The starting design was a 115-residue nanobody modelled against a type VI secretion protein from Bacillota.

Target sequence: MSNLEKRALRAGSFVHNNGKVLRTVNILRLKYNKLTGVQSVLEDDGIAEDEFLDSVNFLAEEGYIHLRRISNKEPAALADTDYTALEAKLTGKGIRLLAGGIEDDMIEV

Starting nanobody sequence: QLQLVESGGGLVQAGGSMRLSCAASRNLALFEVGWHRQAPGKQRELVAKIFDESTDYADSVKGRFTISRDNTKNTVYLQMNSLKVEDTAVYYCAALIVVGTKYRWGQGTQVTVSS

The predicted pose of the binder on its target:
């Protein structure tokens, strides 16, 4: 399978995965949730690690979640920090998306 | 798939104590985890549950049993004190995803309380 074909196949699941990750972070909306805990829920639902991280990165870059280091509570990115050392919390934008107050065709809520 | 393995059961005298462990293959922080029990000839009943820092107990075990978790070990515990013969049952660990419909059960561990 070519890189272009792989990209097309992943696009269909990407939209779905983004919504699942966002809804999972929403389980404890008022807290930062360790990414390993979020991953545990998604993995039980059949989402692979690389797909999970792809969606987490997208949601963080688009401002739907905040990422921070567990150890010092400082903002962090997946490019700079092992995800097992990170935790996530919904932003106001993420909450509005889940409530239907805004739309994003790349996220199936 | 999330796997749950119970341990710590066995034979204990009435008035004694026992701690059950439920070891998970994955982080349980975002799951509701419960201990259920089934005595011979009876239906399975909820004993205790924990979600985040919130706990709830069956009236029959309040004050005697304590559910807790250690997320660094992916393990949930049931500390059982002041055991009674009526606590004799197979004890099951179960995990539920709040946003999903999936319920995961362990295989159970036998607790026998002798007089």
């Amino acid at each position: 399978m070519s890189n272009l074909e792989k990209r097309a196949l992943r696009a269909g699941s990407f939209v779905h995965n983004n919504g699942k990750v966002l809804r999972t972070v929403n389980i404890l909306r008022l807290k930062y949730n360790k990414l390993t805990g979020v991953q545990s829920v998604l993995e039980d639902d059949g989402i692979a690690e690389d797909e999970f991280l792809d969606s987490v990165n997208f949601l963080a870059e688009e401002g739907y979640i905040h990422l921070r280091r567990i150890s010092n509570k400082e903002p962090a990115a997946l490019a700079d920090t092992d995800y097992t050392a990170l935790e996530a919390k919904l932003t106001g934008k993420g909450i509005r998306l889940l409530a239907g107050g805004i739309e994003d065709d790349m996220i199936e809520v | 798939q999330l796997q749950l393995v119970e341990s710590g059961g066995g034979l204990v005298q009435a008035g004694g104590s026992m701690r059950l462990s439920c070891a998970a293959s994955r982080n349980l922080a975002l799951f509701e985890v419960g201990w259920h029990r089934q005595a011979p000839g009876k239906q399975r009943e909820l004993v205790a549950k924990i979600f985040d820092e919130s706990t709830d107990y069956a009236d029959s075990v309040k004050g005697r049993f304590t559910i807790s978790r250690d997320n660094t070990k992916n393990t949930v515990y049931l500390q059982m004190n002041s055991l009674k013969v009526e606590d004799t049952a197979v004890y099951y660990c179960a995990a539920l995803i709040v946003v999903g419909t999936k319920y995961r059960w362990g295989q159970g561990t036998q607790v026998t309380v002798s007089s």

All structures and binding outcomes described here were predicted, and none was tested by experiment. Residues are numbered sequentially along each chain, without an antibody numbering scheme.

The nanobody sat on a largely helical surface. Binder L30, F51 and V99 gathered around target I27, with the first two also reaching target L28, while binder N27 and F31 lay along the target stretch from T36 to V41. Salt bridges flanked these contacts: binder D52 and E53 paired with target K31, and binder R26, R104 and K102 with target E43, D44 and D45, respectively. Each trial was built from and compared with the reference, the best design up to that point.

## Trial 1: R26Q and D52M

Bearing R26Q in CDR1 and D52M in CDR2, the binder was predicted to bind far less strongly. The original residues had formed salt bridges with target E43 and K31, respectively, and the variant could not be placed reliably. Losing both charges was a plausible cause, although their shares could not be separated.

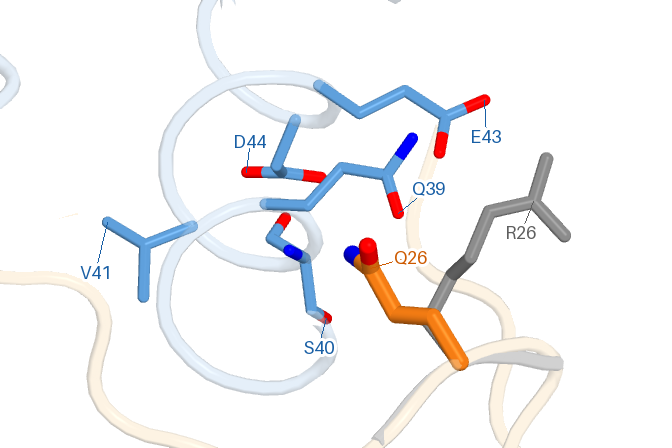
R26Q overlaid on the earlier pose near target S40, E43 and D44, with the old side chain gray, the new one orange and target residues blue. Here and below, any dashes link polar atoms that lie close in one sampled model; the discussion ignores those that don't recur across predictions.

## Trial 2: I97W

The I97W variant, built from the starting design, was the weaker binder in the prediction. In CDR3, I97 had rested against target D44. The tryptophan variant had no dependable pose, so poor accommodation of the large indole remained only a possible explanation.

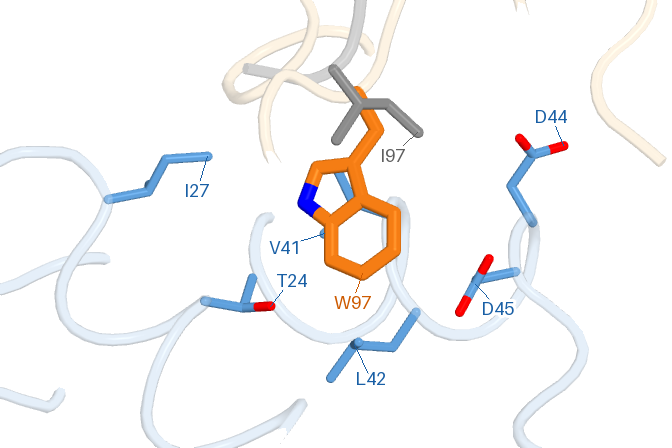
I97W among target T24, I27, V41, D44 and D45.

## Trial 3: F51L

F51L, within CDR2, favored predicted binding, and the variant became the reference. Phenylalanine had contacted target I27 and L28, whereas leucine lay against I27 alone. Since no contact was added, the smaller, more flexible side chain may simply have fitted this aliphatic patch more comfortably.

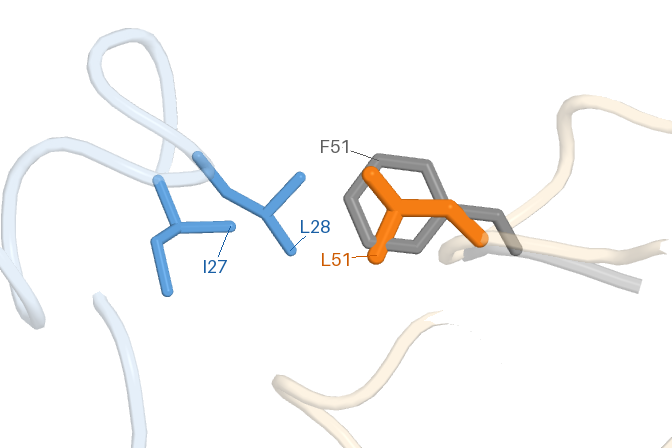
F51L beside target I27 and L28.

## Trial 4: E53H

The CDR2 substitution E53H was computed to be strongly destabilizing for binding. By this stage E53 only grazed target K31, yet the histidine variant had no reliable placement. So slight a contact did not explain the loss, although longer-range attraction to the lysine may have mattered.

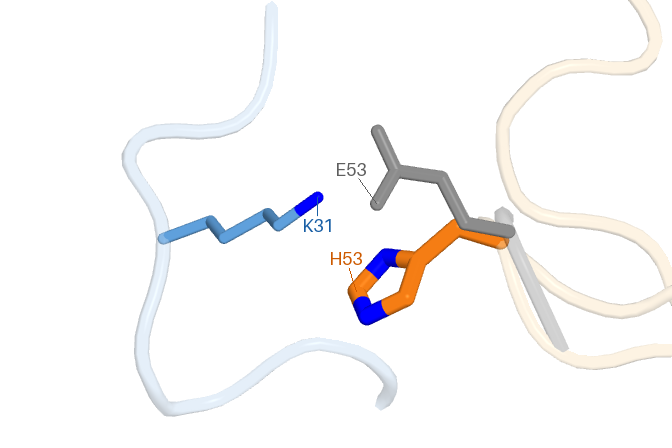
E53H overlaid on the earlier pose beside target K31.

## Trial 5: D52L and V98I

Under D52L and V98I, the modelled interface became much weaker. Binder D52 had lain against target L28 and formed a salt bridge with target K31, while V98 in CDR3 merely brushed target I27. No trustworthy pose emerged. The lost charge pair seemed the likelier cause, but neither substitution was tested alone.

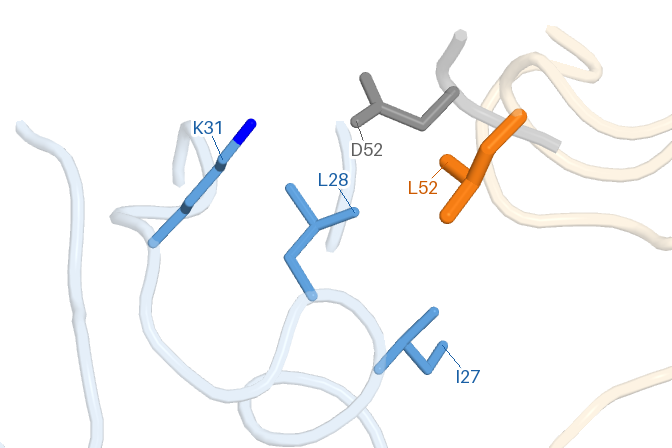
D52L near target I27, L28 and K31.

## Trial 6: L28I and F31Y

With L28I and F31Y in CDR1, the binder was predicted to bind more strongly, and both were carried forward. Binder F31 had contacted target S40 and V41. Tyrosine kept the contact with V41 and reached target D44, adding a hydrogen bond that a phenylalanine side chain cannot make. Binder position 28 had no persistent target contact before or after, so the tyrosine offered the more direct explanation, though its effect was not isolated.

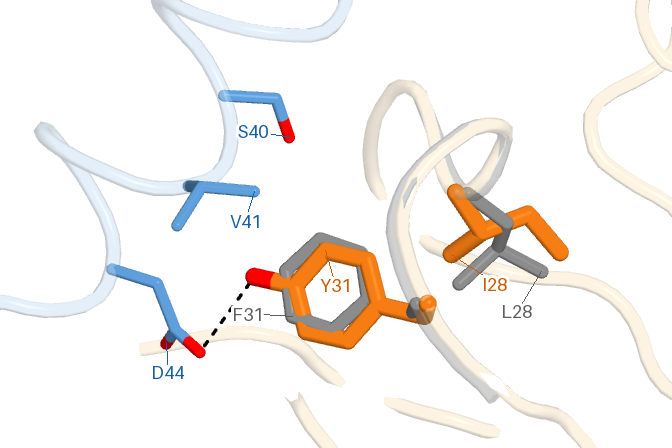
F31Y and L28I with target S40, V41 and D44.

## Trial 7: I97W and R104Y

The variant combining I97W and R104Y in CDR3 was by far the weaker binder in the model. Binder I97 had touched target V41, and tryptophan extended this to target L42 and D45, while binder L30 gained contact with target G37. Tyrosine at 104, however, only leaned on target D44, where arginine had formed a salt bridge. Added packing apparently could not replace that charge pair, and the tryptophan, unfavorable alone in trial 2, may also have contributed.

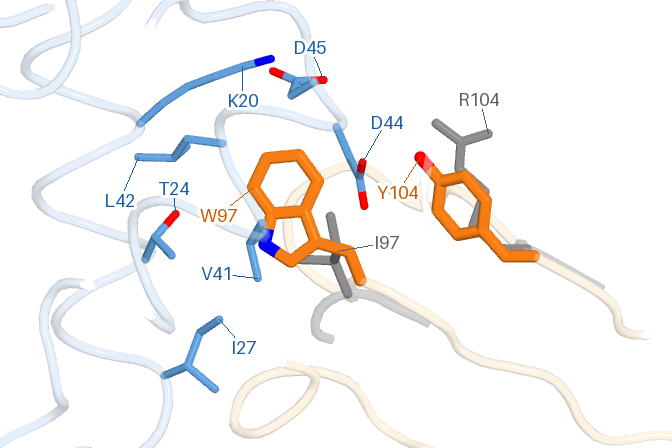
I97W and R104Y near target V41, L42, D44 and D45.

## Trial 8: R26Y and E53Y

R26Y and E53Y, within CDR1 and CDR2, strongly disfavored predicted binding. Binder R26 had rested on target S40 and bridged to both E43 and D44 of the target, while binder E53 lay at the edge of contact with target K31. The variant could not be positioned with confidence. Neutral rings were presumably poor replacements for side chains facing opposite charges.

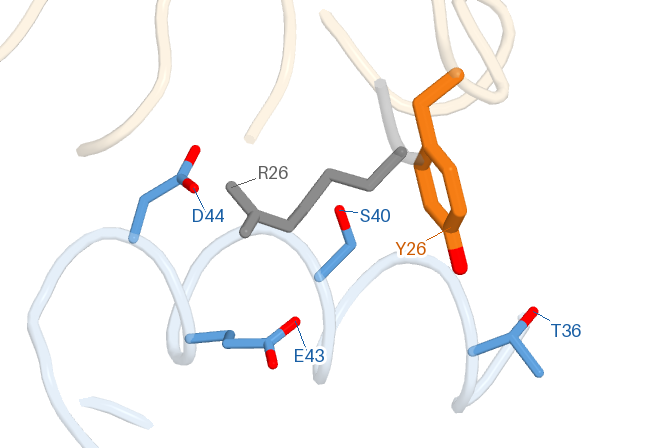
R26Y near target T36, S40, E43 and D44.

## Trial 9: A29I and L51F

The pair A29I and L51F was predicted to destabilize binding. In CDR1, A29 had scarcely reached target L28, whereas isoleucine met target K34 and G37. The restored phenylalanine pressed on target I27 and L28, which leucine touched only lightly in this reference. More contact again brought no benefit, in keeping with the preference for leucine in trial 3, although the role of A29I stayed unresolved.

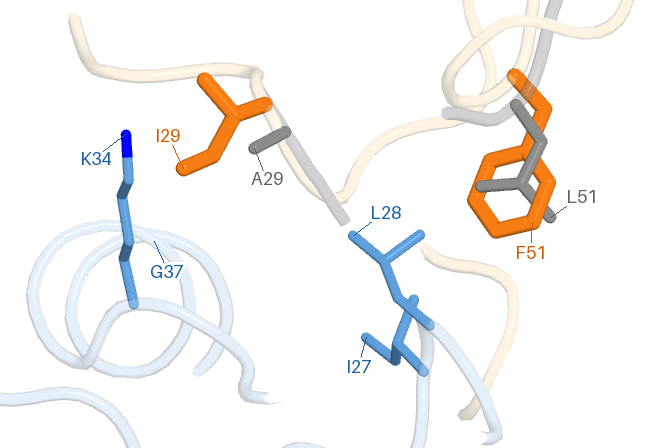
L51F and A29I with target I27, L28, K34 and G37.

## Trial 10: I97Y and G100S

Under I97Y and G100S in CDR3, the computed interface became stronger, and this variant took over as the reference. Binder I97 had contacted only target V41. Tyrosine also lay against target I27 and D45 and hydrogen-bonded to target T24. Where G100 had made no lasting contact, serine formed hydrogen bonds with target K20 and D45.

The two hydroxyl-bearing residues together appeared to outweigh losses elsewhere, namely the salt bridge from binder R26 to target D44 and the hydrogen bond from binder N27 to target T36.

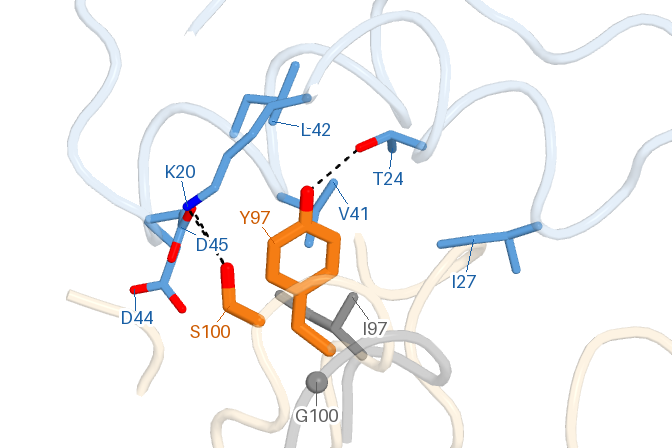
I97Y and G100S among target K20, T24, I27, V41 and D45.

## Trial 11: N27K and D52L

Carrying N27K and D52L, the binder was expected to bind much less strongly. In CDR1, N27 had made a backbone hydrogen bond with target S40, and D52 in CDR2 had paired with target K31. No reliable pose was obtained. The recurrence of D52L in a large loss pointed toward the aspartate, without excluding an effect of the new lysine.

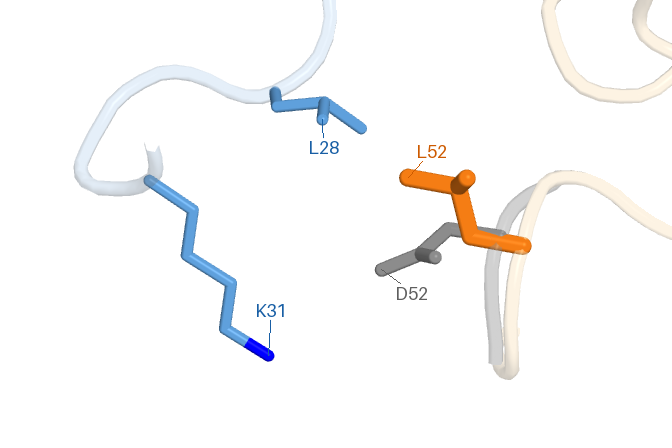
D52L beside target L28 and K31.

## Trial 12: L30H and D52W

Built from the same reference, the L30H and D52W variant was predicted to be much the weaker binder. In CDR1, L30 had nestled among target I27, L28 and V38, while binder D52 engaged target L28 and K31. The variant's placement was uncertain, but the substitutions plausibly disturbed both a hydrophobic contact and a salt bridge.

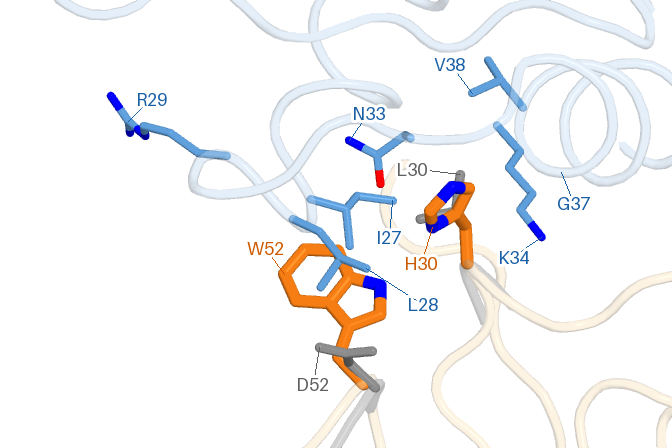
L30H and D52W overlaid on the earlier pose near target I27, L28, G37 and V38.

## Trial 13: Y31P and R104K

Y31P and R104K, within the binding loops, weighed heavily against predicted binding. Proline retained contact with target V41 but lost the tyrosine's hydrogen bond to target D44. Lysine hardly reached that aspartate, which arginine had held by both side chain and backbone, suggesting that positive charge alone was insufficient.

Binder Q1, R26 and Y97 gained contacts with target D44, but Y97 let go of target T24 and I27, and binder N27 lost its bond to target S40. The damage could not be assigned to either substitution alone.

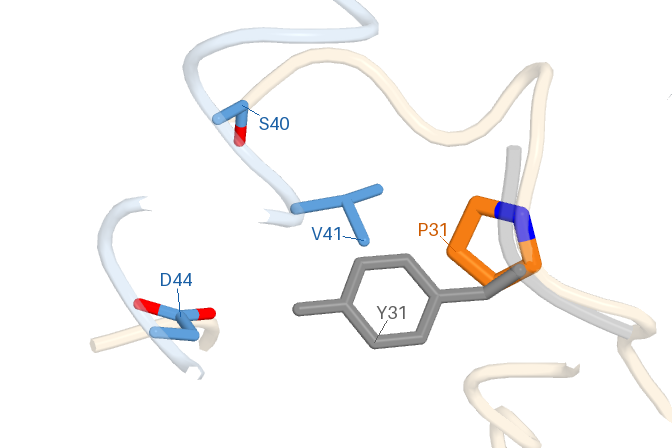
Y31P near target S40, V41 and D44.

## Trial 14: Y31N and D52Y

The computed verdict on Y31N with D52Y was a large destabilization of binding. Asparagine only skimmed target V41 and did not preserve the hydrogen bond to target D44. Tyrosine at 52 still lay against target L28 and K31 but could form no salt bridge. Binder Y97 also traded target T24, I27 and D45 for D44, with which binder R26 regained a salt bridge. As in trial 13, extra contacts with that aspartate seemed not to compensate.

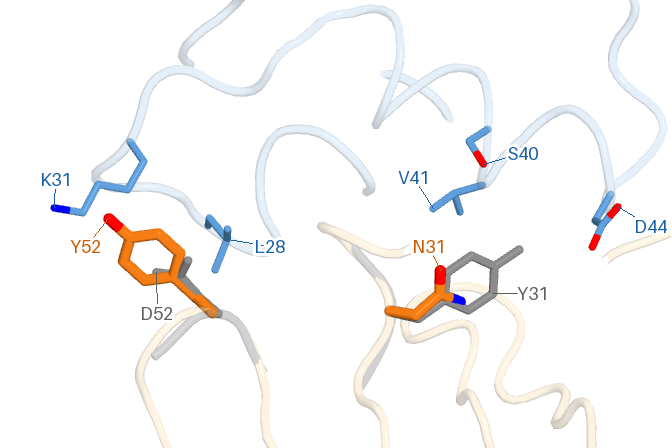
D52Y and Y31N with target L28, K31, V41 and D44.

## Trial 15: L30H

Under L30H alone, the predicted interface became far weaker. Leucine had fitted against target I27, L28 and V38, and the histidine variant lacked a credible pose. One substitution from trial 12 was thus sufficient for a large loss, probably because a polar, flat imidazole matched these aliphatic residues poorly.

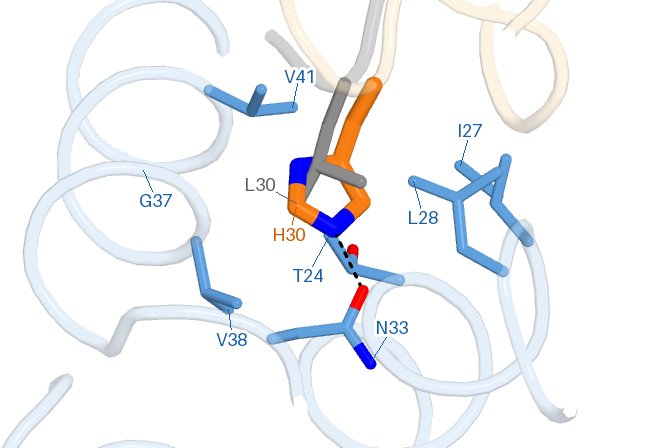
L30H among target I27, L28, V38 and V41.

## Trial 16: S100E and R104N

Bearing S100E and R104N in CDR3, the binder bound less strongly in the model. Glutamate gave up the serine's hydrogen bonds to target K20 and D45. It still touched K20 and gained a salt bridge with target R23, but brought its negative charge close to D45. Asparagine at 104 offered target D44 a hydrogen bond without a salt bridge, and binder K102 lost its bridge to target D45. Together, the changes probably made the loop a poorer match for this acidic patch.

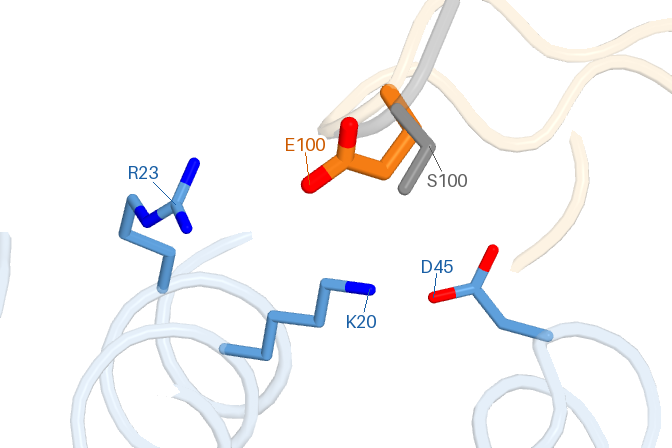
S100E near target K20, R23 and D45.

## Trial 17: V98L

The V98L variant was predicted to be neither appreciably stronger nor weaker than the reference, and it was not carried forward. Valine in CDR3 had rested on target I27, whereas leucine made only glancing contact, suggesting that this particular packing contributed little.

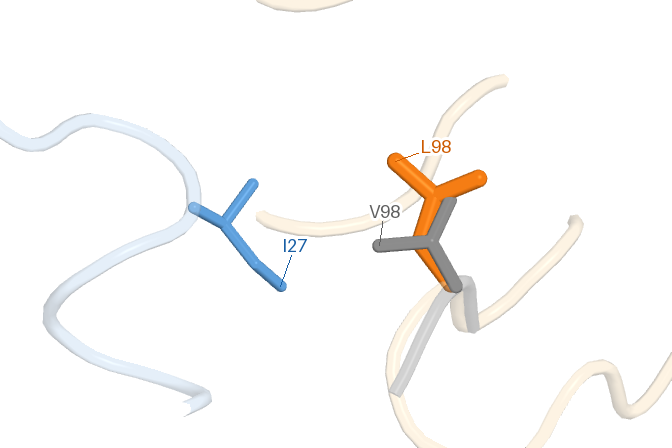
V98L beside target I27.

## Trial 18: L30Q

L30Q, within CDR1, sharply disfavored computed binding. Without the leucine against target I27, L28 and V38, the complex could not be modelled with confidence. Flexible glutamine fared poorly just as histidine had, which supported a need for hydrophobic character at this position.

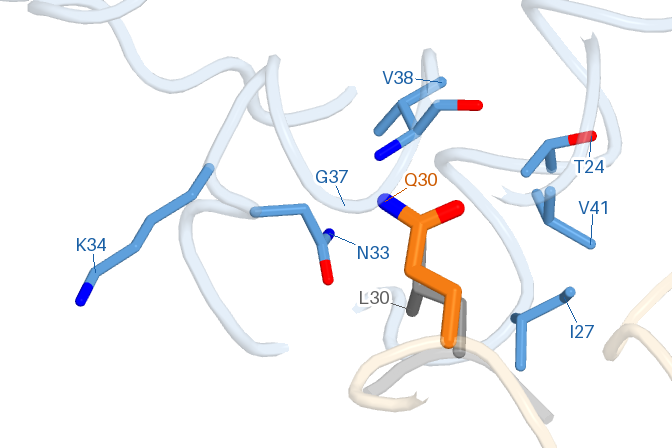
L30Q overlaid on the earlier pose near target I27, G37, V38 and V41.

## Trial 19: N27Y and V99Y

Together, N27Y in CDR1 and V99Y in CDR3 were predicted to be highly destabilizing for binding. Binder position 27 exchanged its backbone hydrogen bond with target S40 for packing against target G37, while position 99 kept its contacts with target R23 and I27. Binder L30 and Y97 gained contacts with target V41 and L42, respectively, and binder E53 bridged to target K31. However, the links from binder S100 to target K20 and from binder K102 to target D45 disappeared. The larger rings may have shifted the loops at the expense of these polar contacts.

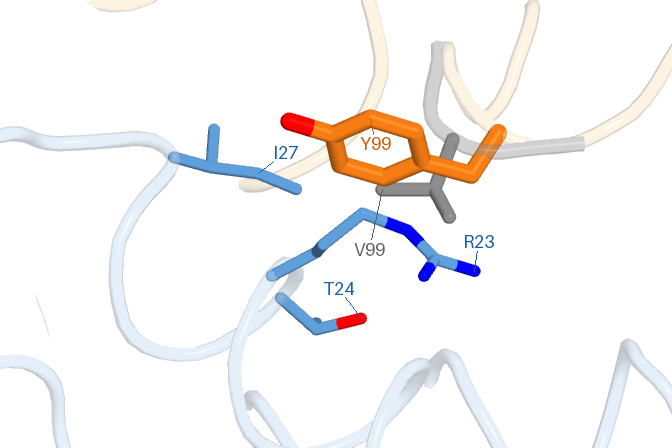
V99Y near target R23, T24 and I27.

## The final design and the target's preferences

The best design was that of trial 10, which carried L28I, F31Y, F51L, I97Y and G100S. It was predicted to bind far more strongly than the starting design, and its interface was modelled with confidence.

Final nanobody sequence: QLQLVESGGGLVQAGGSMRLSCAASRNIALYEVGWHRQAPGKQRELVAKILDESTDYADSVKGRFTISRDNTKNTVYLQMNSLKVEDTAVYYCAALYVVSTKYRWGQGTQVTVSS

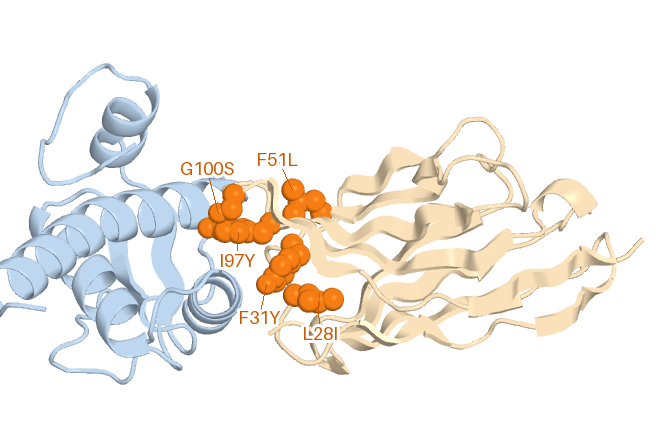
The whole final complex, with the target pale blue, the binder pale orange and the side chains that differ from the start as orange spheres.

The predictions favored aliphatic side chains against the target's hydrophobic patch of I27, L28 and V38. Leucine at binder position 30 had the clearest support, leucine was preferred to phenylalanine at 51, and position 98 accepted either valine or leucine. Nearby, they favored residues able to add hydrogen bonds: binder Y31 to target D44, binder Y97 to target T24, and binder S100 to target K20 and D45. They also favored complementary charges, with binder D52 and E53 toward target K31, and binder R26, R104 and K102 toward target E43, D44 and D45. Apart from E53, these polar and charged preferences rested on paired substitutions or on contacts alone.

The changes to avoid, on these predictions, were polar residues at binder position 30, tryptophan at 97, histidine at 53, and combinations that removed the aromatic ring at 31 or replaced R26, N27, D52 or R104. Added bulk was no dependable route to improvement, and the favored designs joined well-fitted hydrophobic packing to hydrogen bonds while keeping salt bridges on both flanks.